The target was a DUF5071 domain-containing protein from Chitinophaga.

Target sequence: MKRYLPKQKLDMEAVEYLQTCNFADIRQDVPALLEWLQDLNWMVGDGIGDYLRPHVNEIKEDILPILLSDDDQWKYGIVICLLYTTTVKLDEAYLPVLQRMAADPVGEEKDWELDEWAEKILRKQV

Starting binder sequence: SEELYREARELIEELAGRPDPPRKTVRKLAAAYMIIKREGTDVSVEELRAALEEAQRKRAELN

Computed backbone of the complex, before any changes:
């Protein structure tokens, strides 16, 4: 098991070690890291967010399937920890799903306020 | 203020530690906390205060 992969939701040692890793060396494990944004893993998730946030465009192939899924709680974690909080201008690939969420929220997206958060993200791109 | 941040963190930990945590409430408060840590604007502080007040109301309902 890789040292930078949390073993449980309070594994801050793994998260601290992750901060020292080169992105290229951990790129293959980004899907595993994104899973920690799915639930009430806020301490571990905060640190994972800090690490991945500069790389949101480099990992769009791992993020987009989540935004296109029906796991609205996971979408919320992705939006808050990565897409809203990044200072990087988002790749155009993100725009269609964000525009759909803002204009036509489905499932539990409205309950998670994903329409409002998507609108905020889109306003930051202009 | 640092007092607002400490109250938010403490309430997040308290509610998340319950046997049946109020998941949306806790996650929204945690979201506000994480955003203010990065932005630090007056708007972000008001959002954190509002989320904290909502979580406090939820705690009262559960007690």
């Amino acid at each position: 098991m890789k040292r930078y992969l949390p073993k449980q939701k309070l594994d801050m040692e793994a998260v601290e070690y992750l901060q020292t890793c080169n992105f290229a060396d951990i790129r293959q494990d980004v899907p595993a890291l994104l899973e920690w944004l799915q639930d009430l893993n806020w301490m571990v998730g905060d640190g994972i967010g800090d690490y991945l946030r500069p790389h949101v465009n480099e990992i769009k192939e791992d993020i987009l399937p989540i935004l296109l899924s029906d796991d609205d709680q996971w979408k919320y974690g992705i939006v808050i920890c990565l897409l809203y909080t990044t200072t990087v201008k988002l790749d155009e690939a993100y725009l269609p799903v964000l525009q759909r969420m803002a204009a036509d929220p489905v499932g539990e997206e409205k309950d998670w306020e994903l329409d409002e958060w998507a609108e905020k993200i889109l306003r930051k791109q202009v | 203020s640092e007092e607002l941040y400490r109250e938010a963190r403490e309430l997040i930990e308290e509610l998340a530690g319950r046997p049946d945590p109020p998941r949306k409430t806790v996650r929204k408060l945690a979201a506000a906390y994480m955003i203010i840590k990065r932005e630090g604007t007056d708007v972000s502080v008001e959002e954190l205060r509002a989320a904290l007040e909502e979580a406090q109301r939820k705690r009262a309902e559960l007690n």

All structures and binding outcomes described here were predicted by computation, and none was measured.

## Candidate 1

The first substitution was K to Y at position 24, in the binder's second helix, where lysine formed a salt bridge with target D111 and packed against W112. Scoring suggested much poorer binding, and the starting design remained the baseline. No reliable pose emerged. A rigid, uncharged ring probably suited this acidic spot less well than a flexible, positively charged chain.

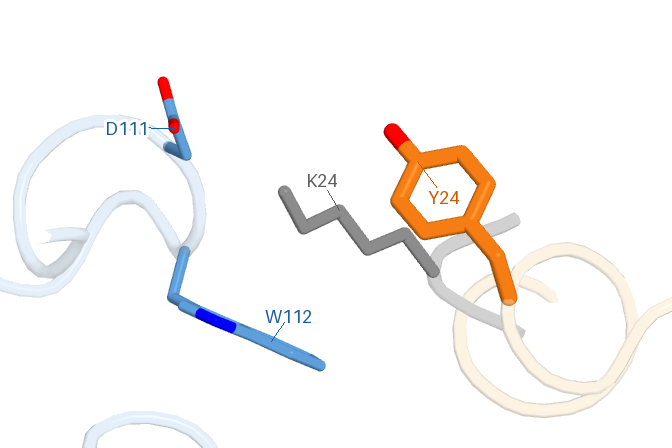
K to Y at position 24 near target D111 and W112, with the old side chain gray, the new one orange and target residues blue. In every panel, a dashed line is a polar contact in that particular model; the text follows the consensus of the predictions, so the two can differ.

## Candidate 2

Further along helix 2, I to V at position 35 shortened a side chain resting on target I80, Y84 and W117. The complex was predicted to form more readily, and this became the baseline. Valine kept the same partners, while binder R9 gained a salt bridge to target D46 and binder R23 a backbone hydrogen bond to N41. The smaller hydrophobic group may have let the helix settle more comfortably.

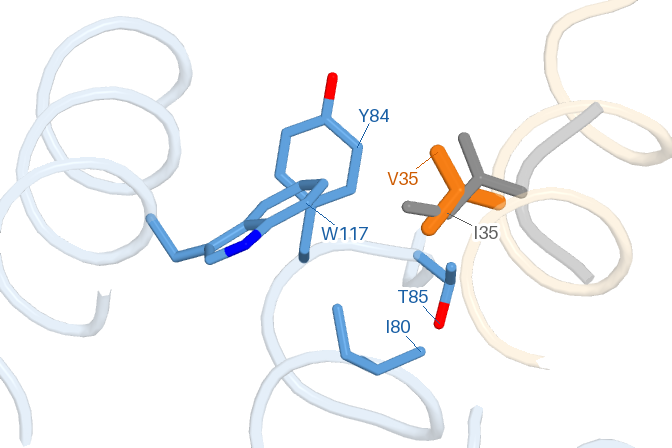
I to V at position 35, with target I80, Y84, T85 and W117.

## Candidate 3

A to R at position 50 replaced a helix 3 residue with no steady target contact. Predicted affinity was about level, and the substitution was not kept. Arginine formed salt bridges with target E113 and E116, but the pose shifted and the bonds from binder R9 and R23 to target D46 and N41 disappeared. Gains and losses may have cancelled.

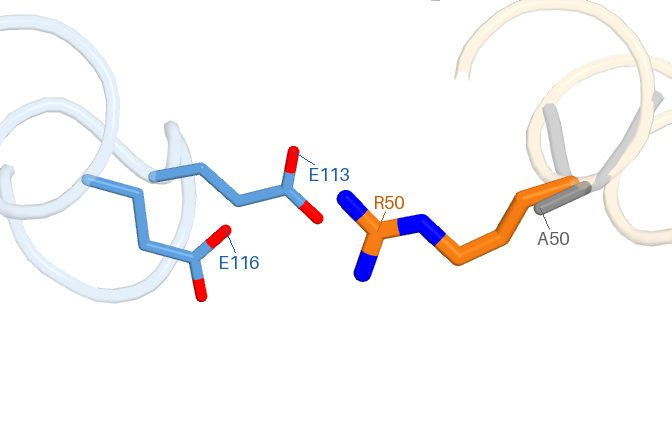
A to R at position 50 near target E113 and E116, with the old binder laid onto the new pose.

## Candidate 4

R to E at position 27 reversed the charge of a helix 2 residue that packed against target Y76 and W112. The modelled complex formed about as readily, so the baseline stood. Glutamate hydrogen-bonded to target Q73 and the L40 backbone and still touched W112, but lay near the like charge of D39. The new bonds possibly offset that repulsion.

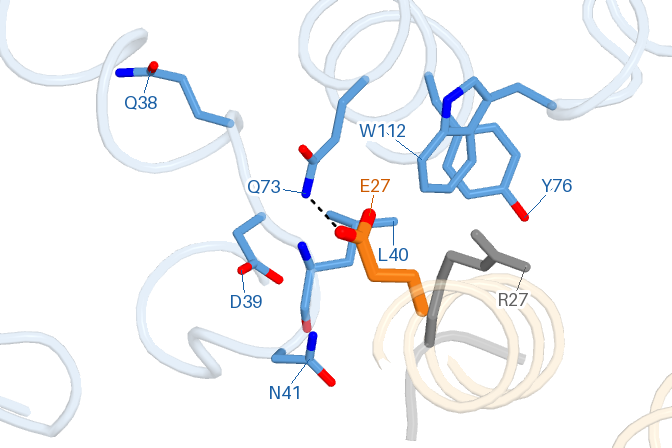
R to E at position 27, with target residues including D39, L40, Q73, Y76 and W112.

## Candidate 5

A to V at position 31 enlarged a helix 2 residue lying against target I80. Scoring pointed to far poorer binding, and valine was discarded. The binder could not be placed with confidence. Alanine's methyl group probably filled the available space, leaving no room for a branched side chain.

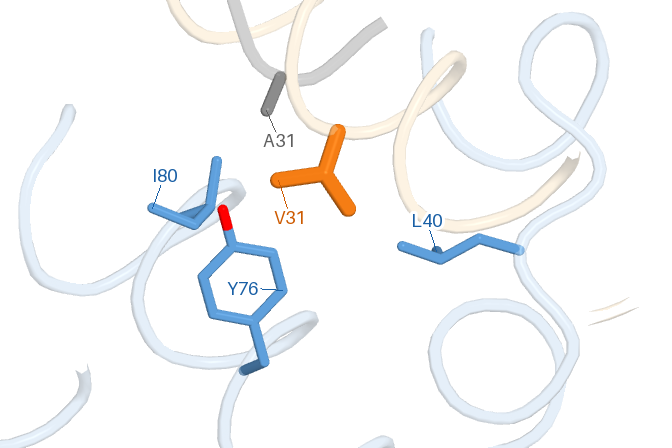
A to V at position 31, with target L40, Y76 and I80.

## Candidate 6

R to F at position 27 put an aromatic ring where arginine met target Y76 and W112. Binding was predicted to be essentially unchanged, and the baseline was retained. In a shifted pose, phenylalanine kept those partners and also reached target D39, Q73 and G77, while binder R9 lost its salt bridge to D46. The position appeared tolerant of very different chemistries.

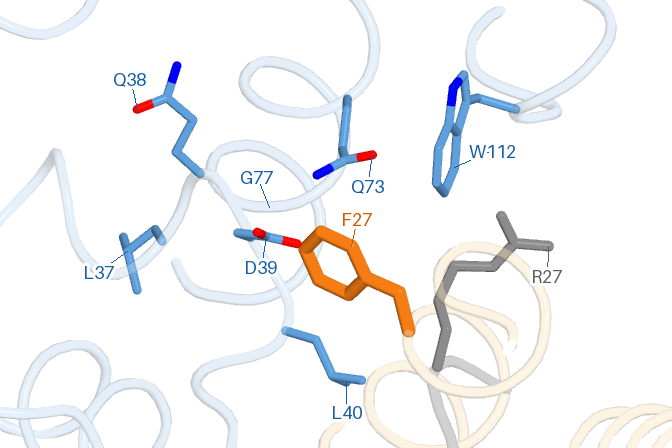
R to F at position 27, with target residues including D39, Q73, G77 and W112.

## Candidate 7

Two helix 2 substitutions were combined: A to F at position 31 and M to F at position 34. Alanine had touched target I80, and methionine L40, D46 and I80. Predicted affinity fell sharply, and neither was kept. No dependable pose was found. Crowding at position 31 would agree with candidate 5, although the effect at position 34 could not be separated.

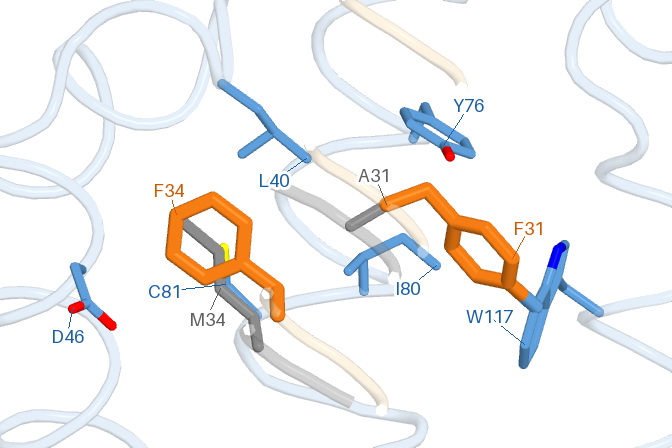
A to F at position 31 and M to F at position 34, with target residues including L40, D46, Y76 and I80.

## Candidate 8

R to E at position 27 was paired with A to L at position 31, replacing residues that contacted target Y76 and W112, and I80, respectively. The complex was computed to form far less readily, and the baseline stayed. The pose was unresolved. Because the glutamate alone had been neutral, the likelier cause was leucine's bulk against I80.

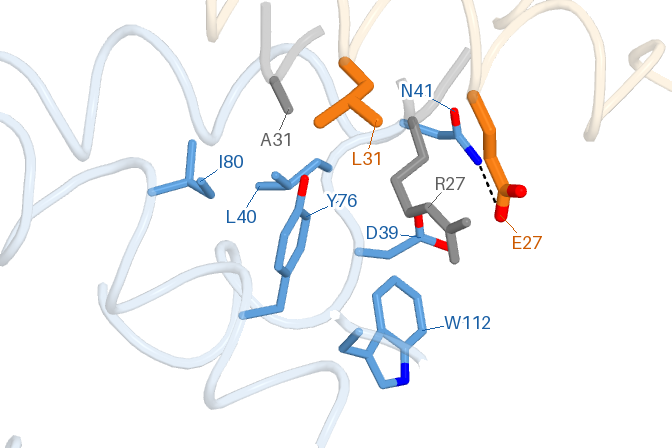
R to E at position 27 and A to L at position 31, with target residues including D39, Y76, I80 and W112.

## Candidate 9

V to Y at position 35 altered the binder's contact with target I80, Y84 and W117. Scoring indicated much weaker binding, so valine stayed. The prediction gave no trustworthy pose. A site that preferred valine to isoleucine was probably too confined for a tyrosine ring.

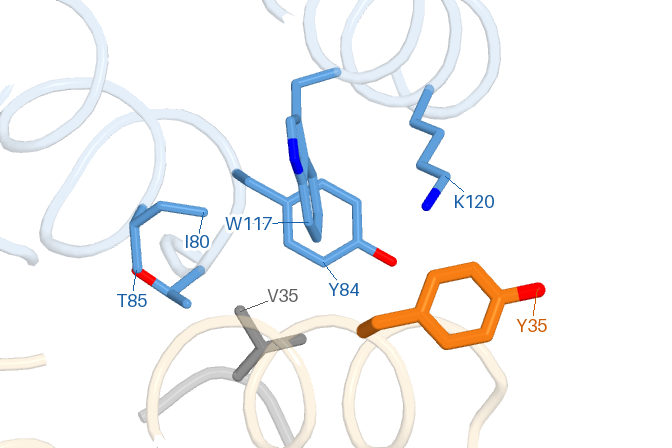
V to Y at position 35 near target I80, Y84, T85, W117 and K120, with the variant laid onto the earlier design's pose.

## Candidate 10

R to A at position 27 accompanied A to S at position 30, also in helix 2. Arginine had rested on target Y76 and W112, and alanine on L40. The complex was expected to form more readily, and both substitutions entered the baseline.

Binder A27 still touched target W112, and S30 added a hydrogen bond to the L40 backbone. Binder K24 engaged target D111 and W112, and binder K28 bonded to the D111 backbone, although the bridge from binder R9 to D46 was lost. Removing a long side chain may have eased the approach, or the new hydroxyl may have helped; neither substitution was tested alone.

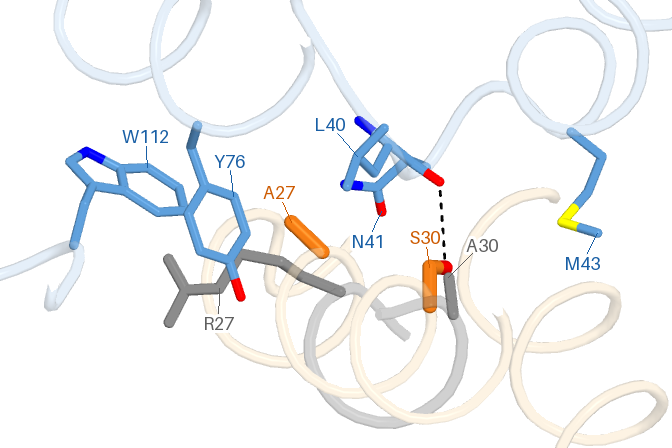
R to A at position 27 and A to S at position 30, with target L40, N41, M43, Y76 and W112.

## Candidate 11

V to W at position 35 was combined with R to E at position 38, toward the end of helix 2. Valine had contacted target I80, Y84 and W117. Arginine had formed salt bridges with target D46 and D50 and packed against T85 and the similarly charged R53. The predicted loss of affinity was large, and both were dropped. No credible pose remained. Either an oversized ring or an acid facing aspartates could have been responsible.

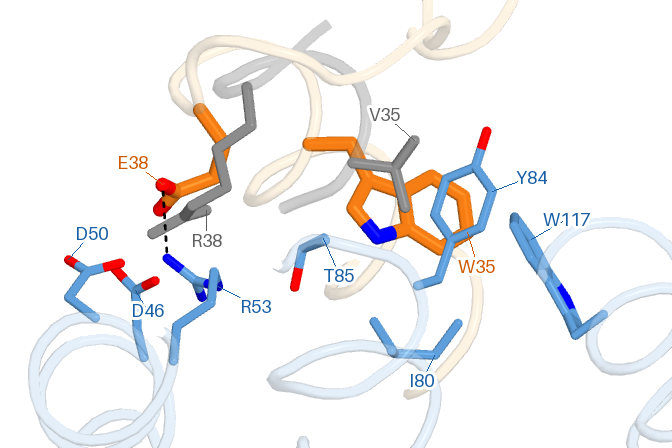
V to W at position 35 and R to E at position 38, with target residues including D46, D50, I80, Y84 and W117.

## Candidate 12

K to R at position 24 exchanged the lysine that bridged to target D111 and lay against W112. The modelled complex formed about as readily, and lysine was retained. Arginine packed against both residues without the salt bridge. Together with candidate 1, this implied that a long, positively charged chain mattered more than that particular bond.

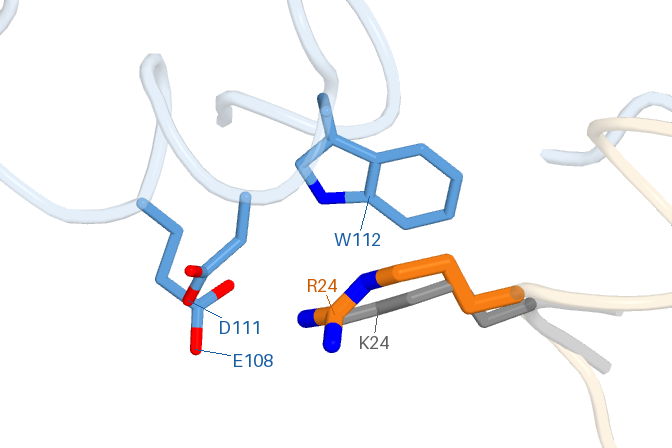
K to R at position 24, with target E108, D111 and W112.

## Candidate 13

R to E at position 23, early in helix 2, replaced a residue with a salt bridge to target D39 and a backbone hydrogen bond to N41. Scoring suggested poorer binding, and the baseline was unchanged. Both bonds vanished, as did the one from binder S30 to the target L40 backbone. Glutamate now sat near D39, so turning attraction into repulsion was the likely cause.

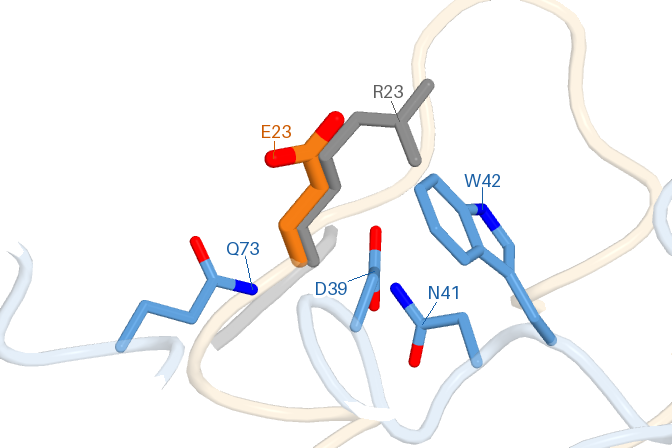
R to E at position 23, with target D39, N41, W42 and Q73.

## Candidate 14

P to Y at position 21, in the loop before helix 2, was joined by A to V at position 31. Proline had only grazed target N41, while alanine lay against Y76 and I80. The complex was predicted to form much less readily, and neither was adopted. The binder's placement was uncertain. Valine alone had been similarly damaging, so little could be inferred about position 21.

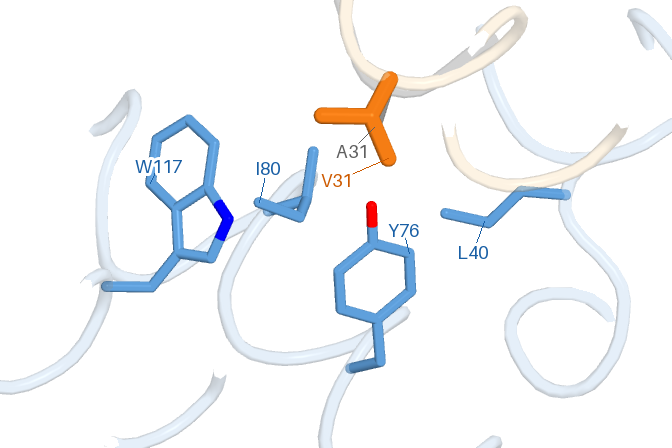
A to V at position 31, with target L40, Y76, I80 and W117.

## Candidate 15

V to S at position 35 introduced a hydroxyl where valine met target I80, Y84 and W117. Computed affinity dropped steeply, and valine was kept. No convincing pose was obtained. Smallness was apparently insufficient: serine probably left this hydrophobic site underfilled and was costly to remove from water.

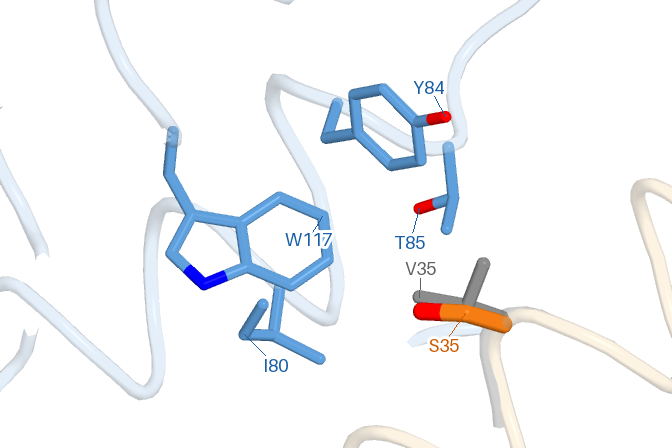
V to S at position 35, with target I80, Y84, T85 and W117.

## Candidate 16

A to G at position 31 was paired with V to F at position 35. Both original residues touched target I80, with alanine also meeting Y76 and valine Y84 and W117. The complex formed far less readily in the prediction, so the baseline held. There was no reliable pose. Glycine may have removed packing and loosened the helix, and phenylalanine may have crowded its site, but their effects were not separable.

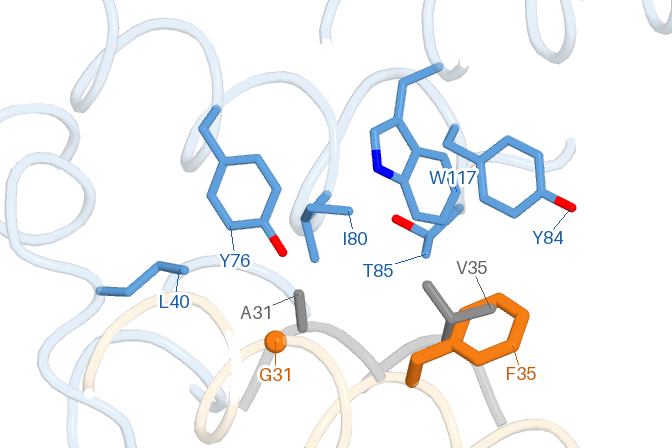
A to G at position 31 and V to F at position 35, with target residues including Y76, I80, Y84 and W117.

## Candidate 17

Y to L at position 33 replaced a helix 2 residue that only brushed target D46. Scoring suggested better binding, and this became the baseline. Leucine made no steady target contact. Binder S30 lost its contacts with target L40, while binder E47 came to pack against W117, near the like charges of E113 and E116. These contacts did not readily explain the gain, which may have been indirect.

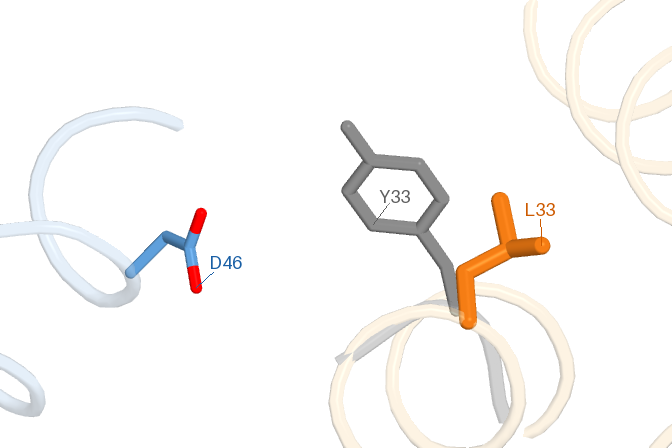
Y to L at position 33, with target D46.

## Candidate 18

L to Y at position 33 was combined with R to Q at position 49, in helix 3. Neither original residue contacted the target steadily. The complex was expected to form less readily, and both were rejected. The new residues made no steady contact either, but the shifts around binder S30 and E47 reversed. Restoring tyrosine plausibly undid the preceding gain, although a contribution from glutamine could not be excluded.

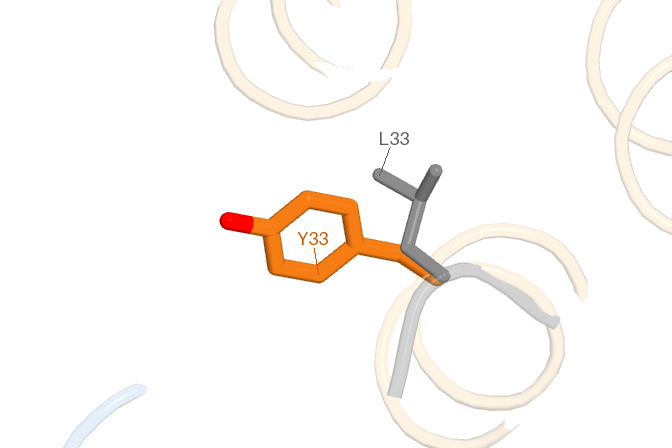
L to Y at position 33, with no target residue close enough to be drawn.

## Candidate 19

A to N at position 31 placed an amide where alanine met target Y76 and I80. Predicted affinity was far lower, and alanine stayed. No pose could be assigned confidently. Asparagine was probably both too large and too polar for this close hydrophobic contact.

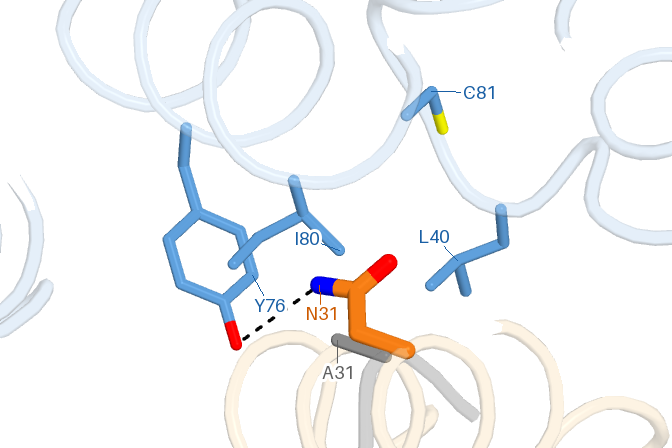
A to N at position 31, with target L40, Y76, I80 and C81.

## Final design and target preferences

Candidate 17 was the best design overall, with a confidently modelled interface and predicted binding far better than at the start. It carried R to A at position 27, A to S at 30, Y to L at 33 and I to V at 35.

Final binder sequence: SEELYREARELIEELAGRPDPPRKTVAKLSAALMVIKREGTDVSVEELRAALEEAQRKRAELN

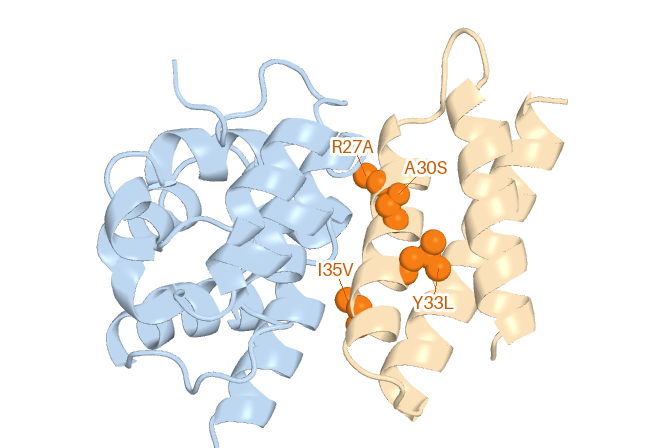
The final complex, with the target pale blue, the binder pale orange and side chains differing from the start shown as orange spheres.

The predictions favored a binder helix presenting compact hydrophobic side chains to the target's Y76, I80, Y84 and W117 surface. Binder position 31 was best left as alanine, and position 35 favored valine, with isoleucine tolerated. Binder M34 extended this packing to target L40, though it was never varied alone.

Around that center, the models favored positive binder residues facing target acids: R23 at D39, and lysine or arginine at position 24 beside D111 and W112. Binder K28 paired with target E113, K37 with D46, and R38 with D46 and D50, while binder E39 and E47 met target K124 and K120; none of these pairings was tested in isolation. Position 27 was permissive, with alanine favored alongside S30, and leucine was preferred at position 33 despite making no steady contact.

The predictions argued against anything larger than alanine at position 31, aromatic or polar residues at 35, tyrosine at 24 and an acid at 23. Extra contacts at positions 27 and 50 brought no predicted gain on their own.